Mutating an antibody Fv against an HNH nuclease domain

The target is an HNH nuclease domain-containing protein.

Target sequence (its residues carry no prefix): MEIWRVVTSNNNYLVSNLGKIRHKKKKKALVPVYDKDGYQTVKLYRNGKYKTVKVHRIVAFEFCKGYDETKEVDHINRIRNDNRAVNLQWLTHAQNNARKAEHGK

Starting Fv (H: marks the heavy chain and L: the light, each numbered sequentially): VH: EVQLEESGGGLVTPGGSLRLSCAASGYTSDDALTSWVRQTPEKRLEWVAFIIGEGGYTSYPDTVKGRFTISRDDAKNTLYLQMSSLQSEDTAMYYCTREDADNPGYWGRGTTLTVSS VL: QAVVTQESALTTSPGETVTLTCRSSTGAVTDDNAANWVQEKPDHLFTGLIGATSDRVAGVPVRFSGSLIGGKAALTITGAQTEDEAIYFCALWYNDQDVFGGGTKLTVL

Modelled complex:
């Protein structure tokens, strides 16, 4: 079931556990843009300015336990545009490096 | 199409309490923004509460914060406004409204609250 | 707190184009203010017309359109009809606060 929460960093927006983001007052979900590393980004608007943010960080902040400002968000299945909350976790830099070493040679 | 019908209005003395209900027909999504808006006897519209999702995020203006509580029960497709410590300036016609990704503004028919000694 | 200002009254004729405006005391109105337009007819009948600045509510005639013009939200009625005589309210969104204007009485003669 899709669940929606208000985005804490910009309360004009909602985020779903399936990785969709929309403005509270607008019809359509934002269409994400990929950064150079294959992560989905959106631009959030507040007070006349846009700020580019990573979708997976917003989803993980609102739906995943273990947030710390020094942690990174990991895609459990290693698919960078799969931003469902069940596929995301907060890891320390060391934990993230260990997962990278485990996968890639 | 969504239809909204408010109920529970009436005459209350100052300091009293009352709960308004708003029954919705049709689909209600978890991302719907549902609100109570009142029209005063002076014909001004004032927003008094909104909620997003069942048990979700709520907001109130300072004029009612701490006295009014908005809630929704999506299984019953119903929006509530619990009002306490009612004052004469709370006298108004109260409307429920609903916005979602597909429909940006349904309004109910309203229910009247009169706060008078 | 922000103040939202509308014309108190406007008069038009059937077939004419009329534009109602909605100004914010905090500065230029943007899409982030998600302007809503609501029509009130006799016996407290409220009908939502436009949300999110320009999104027409299902069933609302296409002659009603919403936009941003000159730093204000605008409701344009292209080819006004006698049944469009009503009071029109706008509301602007300010970070979890909806603020309504005082309404514009539109007369169609």
């Amino acid at each position: 079931m899709e669940i929606w929460r208000v985005v804490t960093s910009n309360n004009n927006y909602l985020v779903s556990n399936l990785g969709k983001i929309r403005h509270k007052k607008k019809k359509k979900a934002l269409v994400p843009v990929y950064d150079k590393d294959g992560y989905q980004t959106v631009k959030l608007y507040r007070n006349g300015k846009y700020k580019t943010v990573k979708v997976h960080r917003i989803v993980a902040f609102e739906f995943c336990k273990g947030y710390d400002e020094t942690k990174e968000v990991d895609h459990i299945n290693r698919i960078r545009n799969d931003n469902r909350a069940v596929n995301l976790q907060w890891l320390t830099h060391a934990q993230n490096n260990a997962r990278k070493a485990e996968h890639g040679k | 199409e969504v239809q909204l019908e408010e109920s529970g209005g009436g005459l209350v003395t100052p300091g009293g309490s009352l709960r308004l209900s708003c029954a919705a027909s049709g689909y209600t999504s978890d991302d719907a923004l549902t609100s109570w808006v009142r029209q005063t006897p002076e014909k001004r519209l004032e927003w008094v509460a909104f909620i997003i999702g069942e048990g979700g995020y709520t907001s109130y203006p300072d004029t009612v914060k701490g006295r009014f509580t908005i809630s929704r029960d999506d299984a019953k497709n119903t929006l509530y406004l619990q009002m306490s410590s009612l004052q004469s300036e709370d006298t108004a016609m109260y409307y429920c409204t609903r916005e979602d990704a597909d429909n940006p503004g349904y309004w109910g028919r309203g229910t009247t609250l009169t706060v008078s000694s | 707190q922000a103040v939202v200002t509308q014309e108190s009254a406007l008069t038009t004729s059937p077939g004419e184009t009329v534009t109602l405006t909605c100004r914010s005391s905090t500065g230029a109105v943007t899409d982030d203010n998600a302007a809503n337009w609501v029509q009130e007819k006799p016996d407290h009948l409220f009908t939502g017309l436009i949300g999110a600045t320009s999104d027409r509510v299902a069933g609302v005639p296409v002659r009603f359109s919403g936009s941003l013009i000159g730093g204000k939200a605008a409701l344009t009625i292209t080819g006004a009809q006698t049944e469009d005589e009503a009071i029109y309210f706008c509301a602007l969104w300010y970070n979890d606060q909806d603020v309504f204007g005082g309404g514009t009485k539109l007369t169609v003669l």

All structures and binding effects here are computational predictions, with no experimental measurement behind them.

1. The first variant combines H:Asp30→Ser, H:Asp31→Asn and H:Ala101→Ser. In CDR-H1, H:Asp30 hydrogen-bonds to the Trp4 backbone, while H:Asp31 rests against Trp4 and holds Arg22 by a salt bridge and a backbone hydrogen bond. In CDR-H3, H:Ala101 lies against Arg22 and Lys27. Relative to the starting design, the mutations are predicted to favor complex formation, and the variant becomes the incumbent. The new residues keep these contacts except the salt bridge, and L:Asn95 loses a hydrogen bond to Asn12. The contacts do not explain the gain.

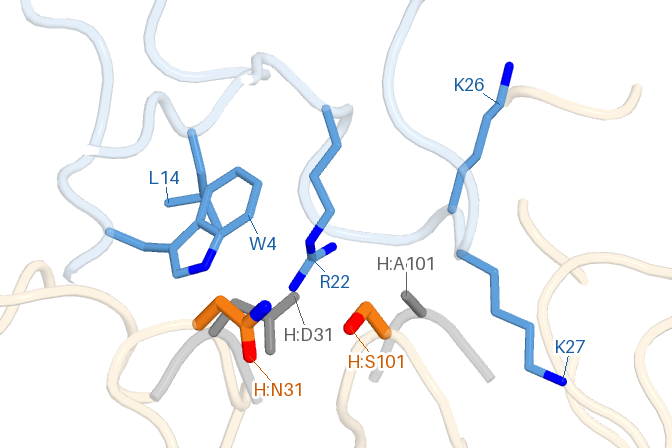
H:Asp31→Asn and H:Ala101→Ser near Trp4, Arg22 and Lys27, with old side chains gray, new ones orange and target residues blue. These views use one predicted model apiece and draw its polar contacts as dashes; the text counts only contacts that most of the models share.

2. Next come H:Asn31→Asp, H:Asn103→Asp and H:Gly105→Asp. H:Asn31 contacts Trp4 and Arg22, H:Asn103 grazes Lys27, and H:Gly105 has no lasting contact. The predicted verdict is a gain, and all three are carried forward. H:Asp31 recovers the Arg22 salt bridge, H:Asp105 forms one with Lys27, and H:Asp103 still only grazes that lysine. The H:Asp100 backbone also gains a hydrogen bond to Lys27. Added negative charge probably suits this basic surface.

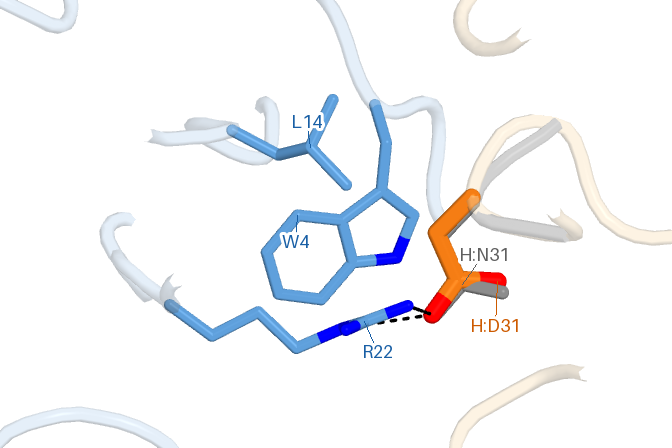
H:Asn31→Asp beside Trp4, Leu14 and Arg22.

3. This variant carries H:Leu33→Thr, H:Ile52→Pro and H:Ser101→Ala. H:Leu33 brushes Lys24 and Lys25, H:Ile52 sits against Leu14 and Lys24, and H:Ser101 meets Arg22 and Lys27. Predicted binding gets much worse, and no reliable complex emerges. Alanine at H:101 was tolerated in the starting design, so suspicion falls on the other two. Proline may remove hydrophobic contact with Leu14 and distort CDR-H2.

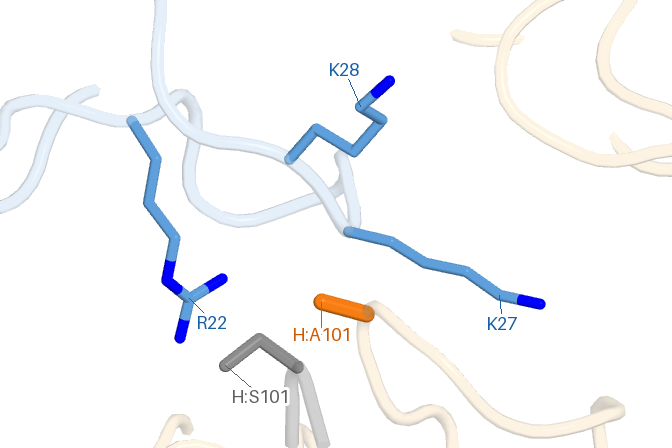
H:Ser101→Ala near Arg22, Lys27 and Lys28.

4. Here H:Glu54→Gln accompanies L:Trp93→Val. H:Glu54, in CDR-H2, lies against Ile3 and Arg5, forms a salt bridge with Arg5 and shares a backbone-to-backbone hydrogen bond with Trp4. L:Trp93, in CDR-L3, rests on Lys25. The pair greatly weakens predicted binding, leaving the pose uncertain. Glutamine lacks the charge for a salt bridge, and valine offers a lysine far less surface than an indole ring does. Either could be responsible.

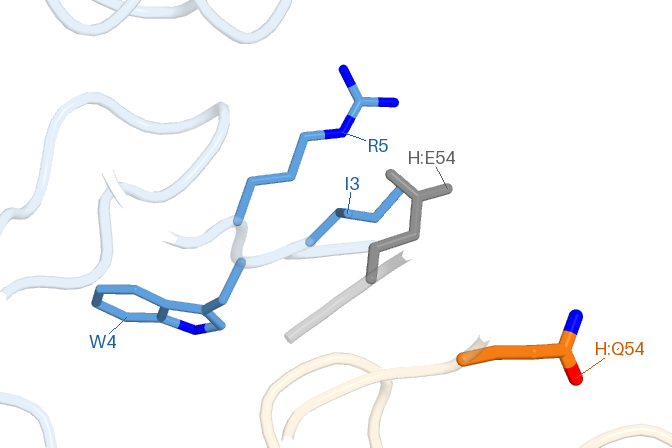
H:Glu54→Gln overlaid on the incumbent's pose, with Ile3, Trp4 and Arg5.

5. The mutations are H:Ser30→Asp, H:Glu54→Pro and H:Ser101→Pro. H:Ser30 bonds to the Trp4 backbone, H:Glu54 engages Ile3 through Arg5, and H:Ser101 touches Arg22 and Lys27. Relative to the incumbent, they seem to strongly disfavor complex formation, with no dependable pose predicted. Aspartate at H:30 made the same bond in the starting design, so the prolines are likelier causes. Proline lacks a backbone NH and restricts loop geometry, and at H:54 it also removes a charge.

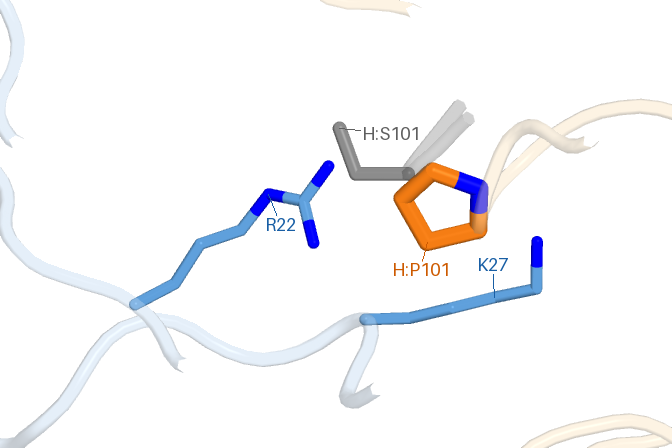
H:Ser101→Pro overlaid on the incumbent's pose, with Arg22 and Lys27.

6. H:Ser30→Val and H:Leu33→Val both alter CDR-H1, where the serine hydrogen-bonds to the Trp4 backbone and the leucine skims Lys24 and Lys25. The computed verdict is a large loss, and the binder cannot be placed reliably. Valine's side chain cannot hydrogen-bond, and its branching next to the backbone may reshape the loop at either position.

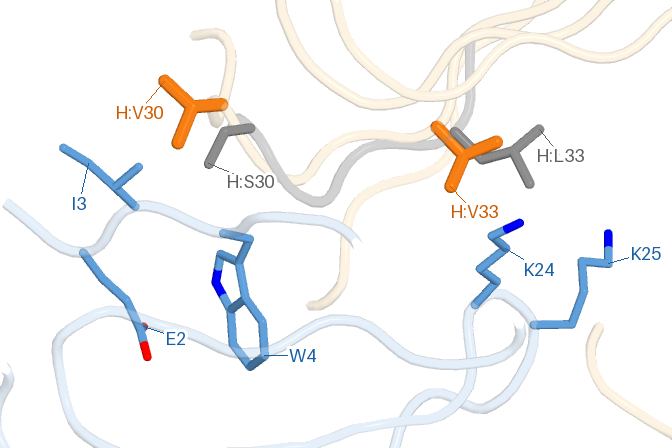
H:Ser30→Val and H:Leu33→Val overlaid on the incumbent's pose, near Trp4, Lys24 and Lys25.

7. This variant pairs H:Glu54→Tyr with L:Ala34→Glu. The heavy-chain glutamate bridges to Arg5, and the CDR-L1 alanine lies against Lys25. Modelled binding gets much worse, with no trustworthy pose. Tyrosine gives up the charge pairing. A glutamate near Lys25 looks attractive electrostatically, but it may not fit where only a methyl group sat.

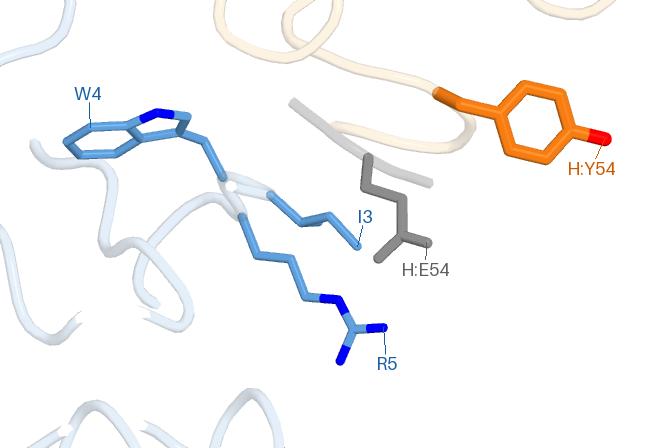
H:Glu54→Tyr overlaid on the incumbent's pose, with Ile3, Trp4 and Arg5.

8. H:Ser30→Trp and H:Glu99→Asp replace the serine bonded to the Trp4 backbone and the CDR-H3 glutamate paired with Lys25. Together they weaken predicted binding. H:Trp30 lies against Ile3 without the hydrogen bond, and H:Asp99 pairs with Lys27 instead of Lys25. L:Trp93 gains contact with Lys24, while H:Glu54 no longer lies against Arg5. The shorter acid may not reach Lys25, and the new contacts apparently fail to repay those lost.

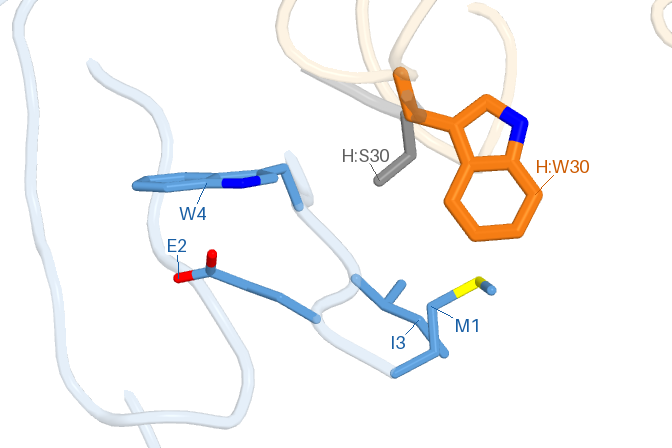
H:Ser30→Trp beside Met1, Glu2, Ile3 and Trp4.

9. The next set is H:Asp31→Ser, H:Leu33→Val and H:Asp100→Glu. H:Asp31 contacts Trp4 and bridges to Arg22, H:Leu33 grazes Lys24 and Lys25, and the H:Asp100 backbone bonds to Lys27. Against the incumbent, these changes are predicted to strongly disfavor complex formation, and the pose is unresolved. Lost charge at H:31 is an incomplete explanation, since asparagine was tolerated there. Serine's smaller size or either accompanying mutation may contribute.

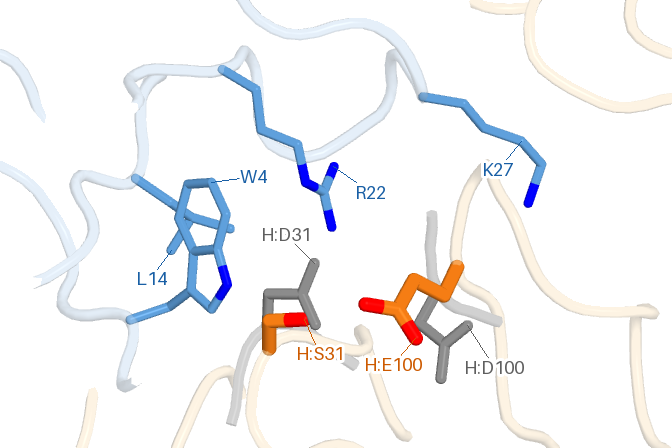
H:Asp31→Ser and H:Asp100→Glu overlaid on the incumbent's pose, near Trp4, Arg22 and Lys27.

10. H:Ser29→Gly and H:Leu33→Ile change residues at the fringe of the interface, the first brushing Trp4 and the second Lys24 and Lys25. The predicted verdict is a large loss, without a credible pose. Such light contacts do not account for it. Glycine may loosen CDR-H1, or H:Leu33 may support the loop in a way that beta-branched threonine, valine and isoleucine cannot.

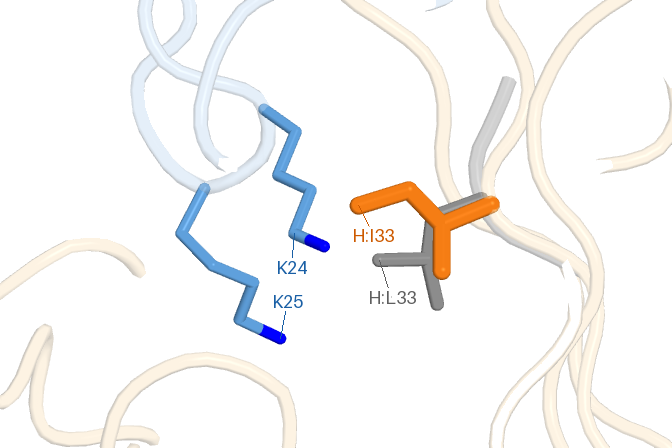
H:Leu33→Ile near Lys24 and Lys25.

11. This variant combines H:Gly53→Phe, H:Ser101→Asp and L:Asp55→Leu. The glycine just reaches Trp4 and Leu14, the serine lies against Arg22 and Lys27, and the CDR-L2 aspartate skims Lys27. Computed binding gets much worse, and no reliable arrangement appears. A phenyl ring may crowd the close approach of CDR-H2, while leucine removes a negative charge near Lys27. Any benefit from an acid at H:101 cannot be judged in this company.

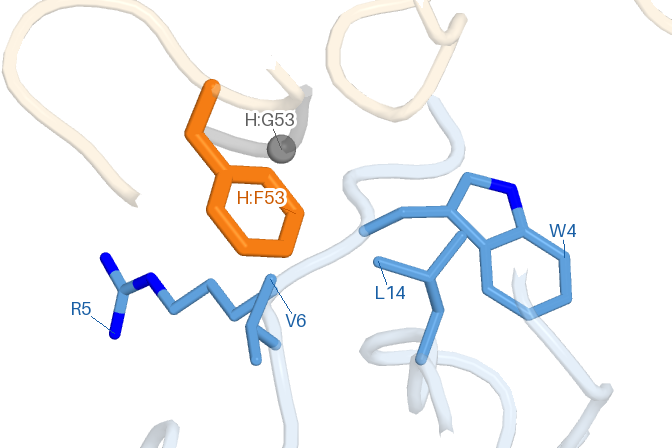
H:Gly53→Phe overlaid on the incumbent's pose, with Trp4, Arg5, Val6 and Leu14.

12. H:Glu54→Asn, H:Asp105→Val and L:Ala34→Met replace the salt-bridge partners of Arg5 and Lys27 and the alanine against Lys25. The combination sharply weakens predicted binding and leaves the pose in doubt. Both acids are lost, and methionine may be too long for its place. Like the variant with glutamate at L:34, this one also changes H:54, so crowding remains a conjecture.

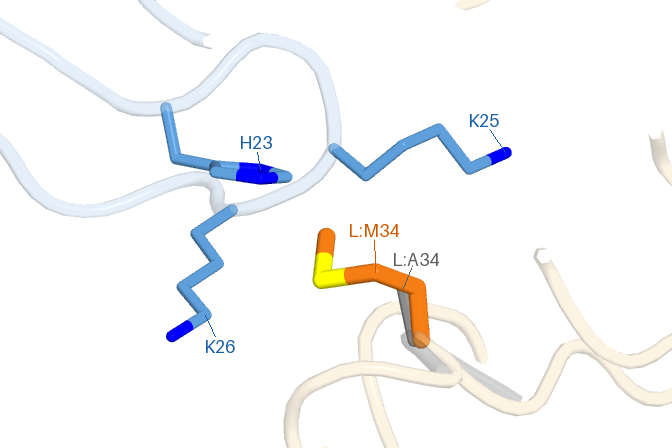
L:Ala34→Met overlaid on the incumbent's pose, with His23, Lys25 and Lys26.

13. H:Ser101→Val and L:Trp93→Asp alter the serine against Arg22 and Lys27 and the tryptophan on Lys25. Relative to the incumbent, the pair seems to strongly disfavor complex formation, and the prediction settles on no firm pose. Aspartate could pair with a lysine but, like valine at L:93, cannot cover its hydrocarbon stem as a broad ring does. Valine may also be too bulky at H:101.

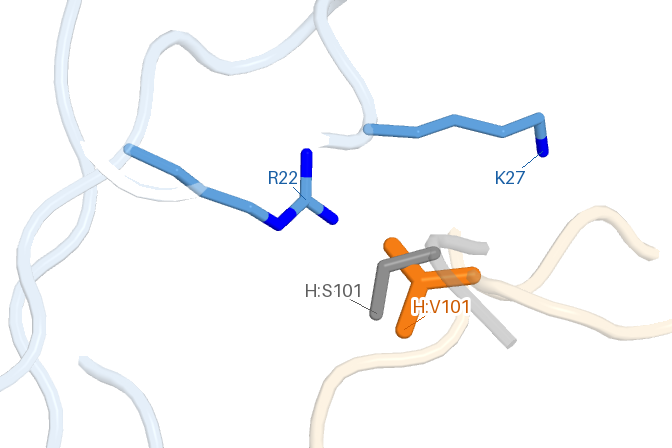
H:Ser101→Val overlaid on the incumbent's pose, with Arg22 and Lys27.

14. Here H:Tyr27→Phe joins H:Phe50→Glu. The tyrosine grazes Met1 and Glu2, and the phenylalanine grazes Lys24. The modelled verdict is a loss. Neither new residue holds a contact, and the binder shifts. H:Ser30 bonds to Glu2 instead of Trp4, H:Ile52 meets Trp4, and H:Asp31 gives up its Arg22 salt bridge and approaches the like-charged Glu2. That unfavorable exchange probably contributes, and suggests that one or both original aromatics help position the loops.

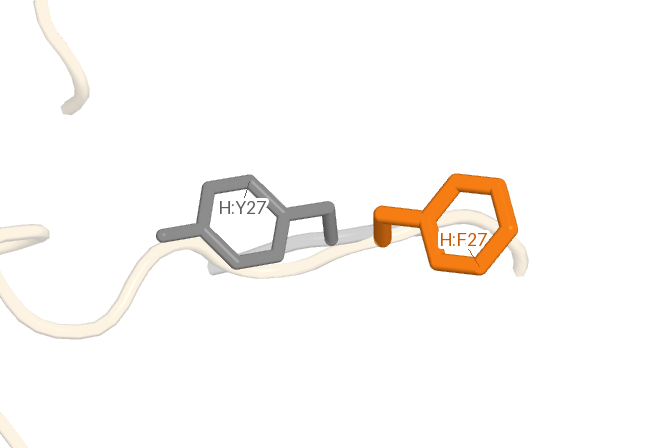
H:Tyr27→Phe with the old binder overlaid on the new pose, where no target residue is near enough to draw.

15. The mutations are H:Ser30→Asp, H:Glu99→Arg and L:Asp31→Tyr. The serine bonds to the Trp4 backbone, the glutamate bridges to Lys25, and the light-chain aspartate brushes Lys26. Predicted binding gets much worse, with no convincing pose. Charge is a plausible cause: arginine puts a positive group where Lys25 had an acidic partner, and tyrosine removes another acid near the lysine-rich loop.

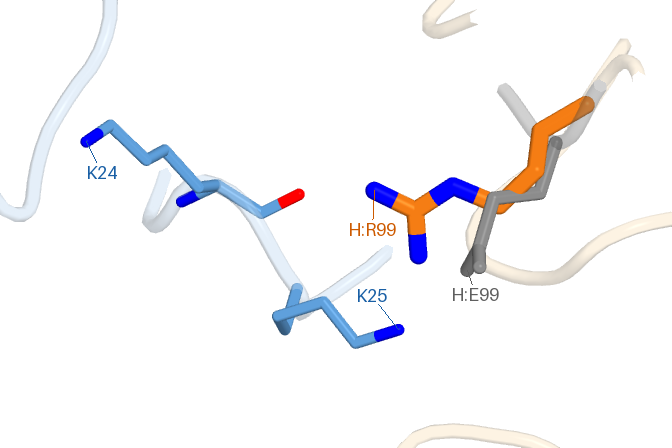
H:Glu99→Arg overlaid on the incumbent's pose, with Lys24 and Lys25.

16. L:Asp32→Ala and L:Asn36→Ile change the light chain alone. The aspartate lightly touches Lys26 and Tyr45, and the asparagine lightly touches Lys25. The pair greatly weakens predicted binding. L:Ala32 settles against Tyr45, and L:Ile36 remains marginal to Lys25. These modest contact changes do not explain so large a drop, although the loss of polar groups near the lysines may matter.

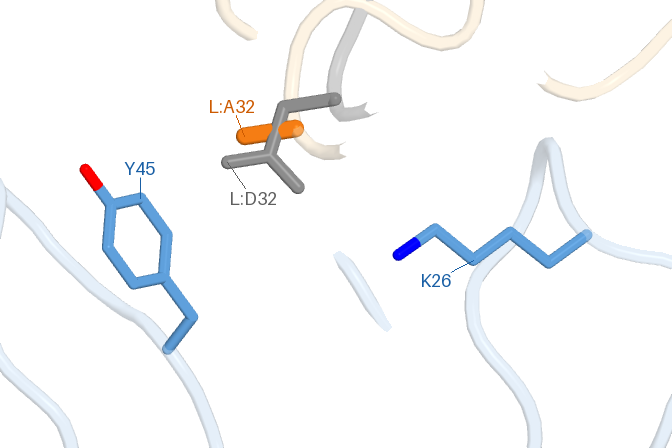
L:Asp32→Ala beside Lys26 and Tyr45.

17. H:Gly55→Glu in CDR-H2 and H:Pro104→Asn in CDR-H3 replace residues with no persistent target contact. Relative to the incumbent, they are predicted to favor complex formation, and both are kept. H:Glu55 lies along Arg5 and hydrogen-bonds to the Val6 backbone, while H:Asn104 makes no steady contact. L:Trp93 gains Lys24, but Lys27 loses its contact with H:Ser101 and its salt bridge to H:Asp105. A longer hold on the Trp4–Val6 strand may explain the gain, though H:Asn104 could act through loop shape.

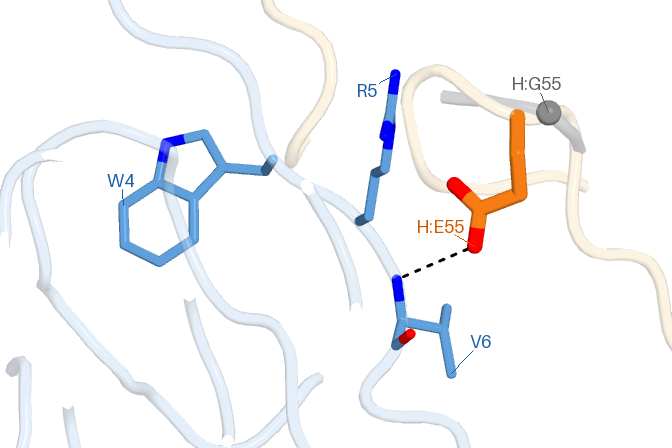
H:Gly55→Glu beside Trp4, Arg5 and Val6.

Variant 17 is the best design overall, predicted to bind far better than the start and with a confidently modelled interface. It retains H:Asp30→Ser, H:Gly55→Glu, H:Ala101→Ser, H:Asn103→Asp, H:Pro104→Asn and H:Gly105→Asp.

Final Fv: VH: EVQLEESGGGLVTPGGSLRLSCAASGYTSSDALTSWVRQTPEKRLEWVAFIIGEEGYTSYPDTVKGRFTISRDDAKNTLYLQMSSLQSEDTAMYYCTREDSDDNDYWGRGTTLTVSS VL: QAVVTQESALTTSPGETVTLTCRSSTGAVTDDNAANWVQEKPDHLFTGLIGATSDRVAGVPVRFSGSLIGGKAALTITGAQTEDEAIYFCALWYNDQDVFGGGTKLTVL

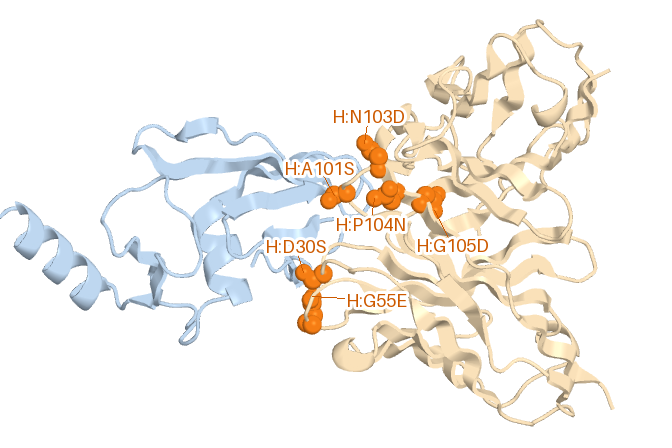
The final complex, with the target pale blue, the binder pale orange and side chains that differ from the start as orange spheres.

The predictions favor a binder that holds the Trp4–Val6 strand with hydrogen bonds and meets the target's basic residues with well-placed acids. Along the strand, they favor a small polar residue at H:30 for the Trp4 backbone, glutamate at H:54 for Arg5 and glutamate at H:55 for the Val6 backbone. H:Asp31 pairs with Arg22, L:Asp96 with Lys24, H:Glu99 with Lys25 and L:Asp32 with Lys26, while the H:Asp100 backbone bonds to Lys27.

Nonpolar surface completes the modelled interface. H:Ile52 covers Leu14 and Lys24, H:Tyr57 lies against Val6, Asn11 and Lys24, and L:Trp93 spans Lys24 and Lys25, with the small L:Ala34 alongside.

The predictions argue against removing or reversing the interface's negative charges, replacing H:Leu33 or L:Trp93, adding bulk at H:30, H:53, H:101 or L:34, and putting proline into the contacting loops. Extra acids are favored only in some places, as variants with them at H:50, L:34 and L:93 fared worse. Every variant changes several residues, so these preferences are inferences from combinations.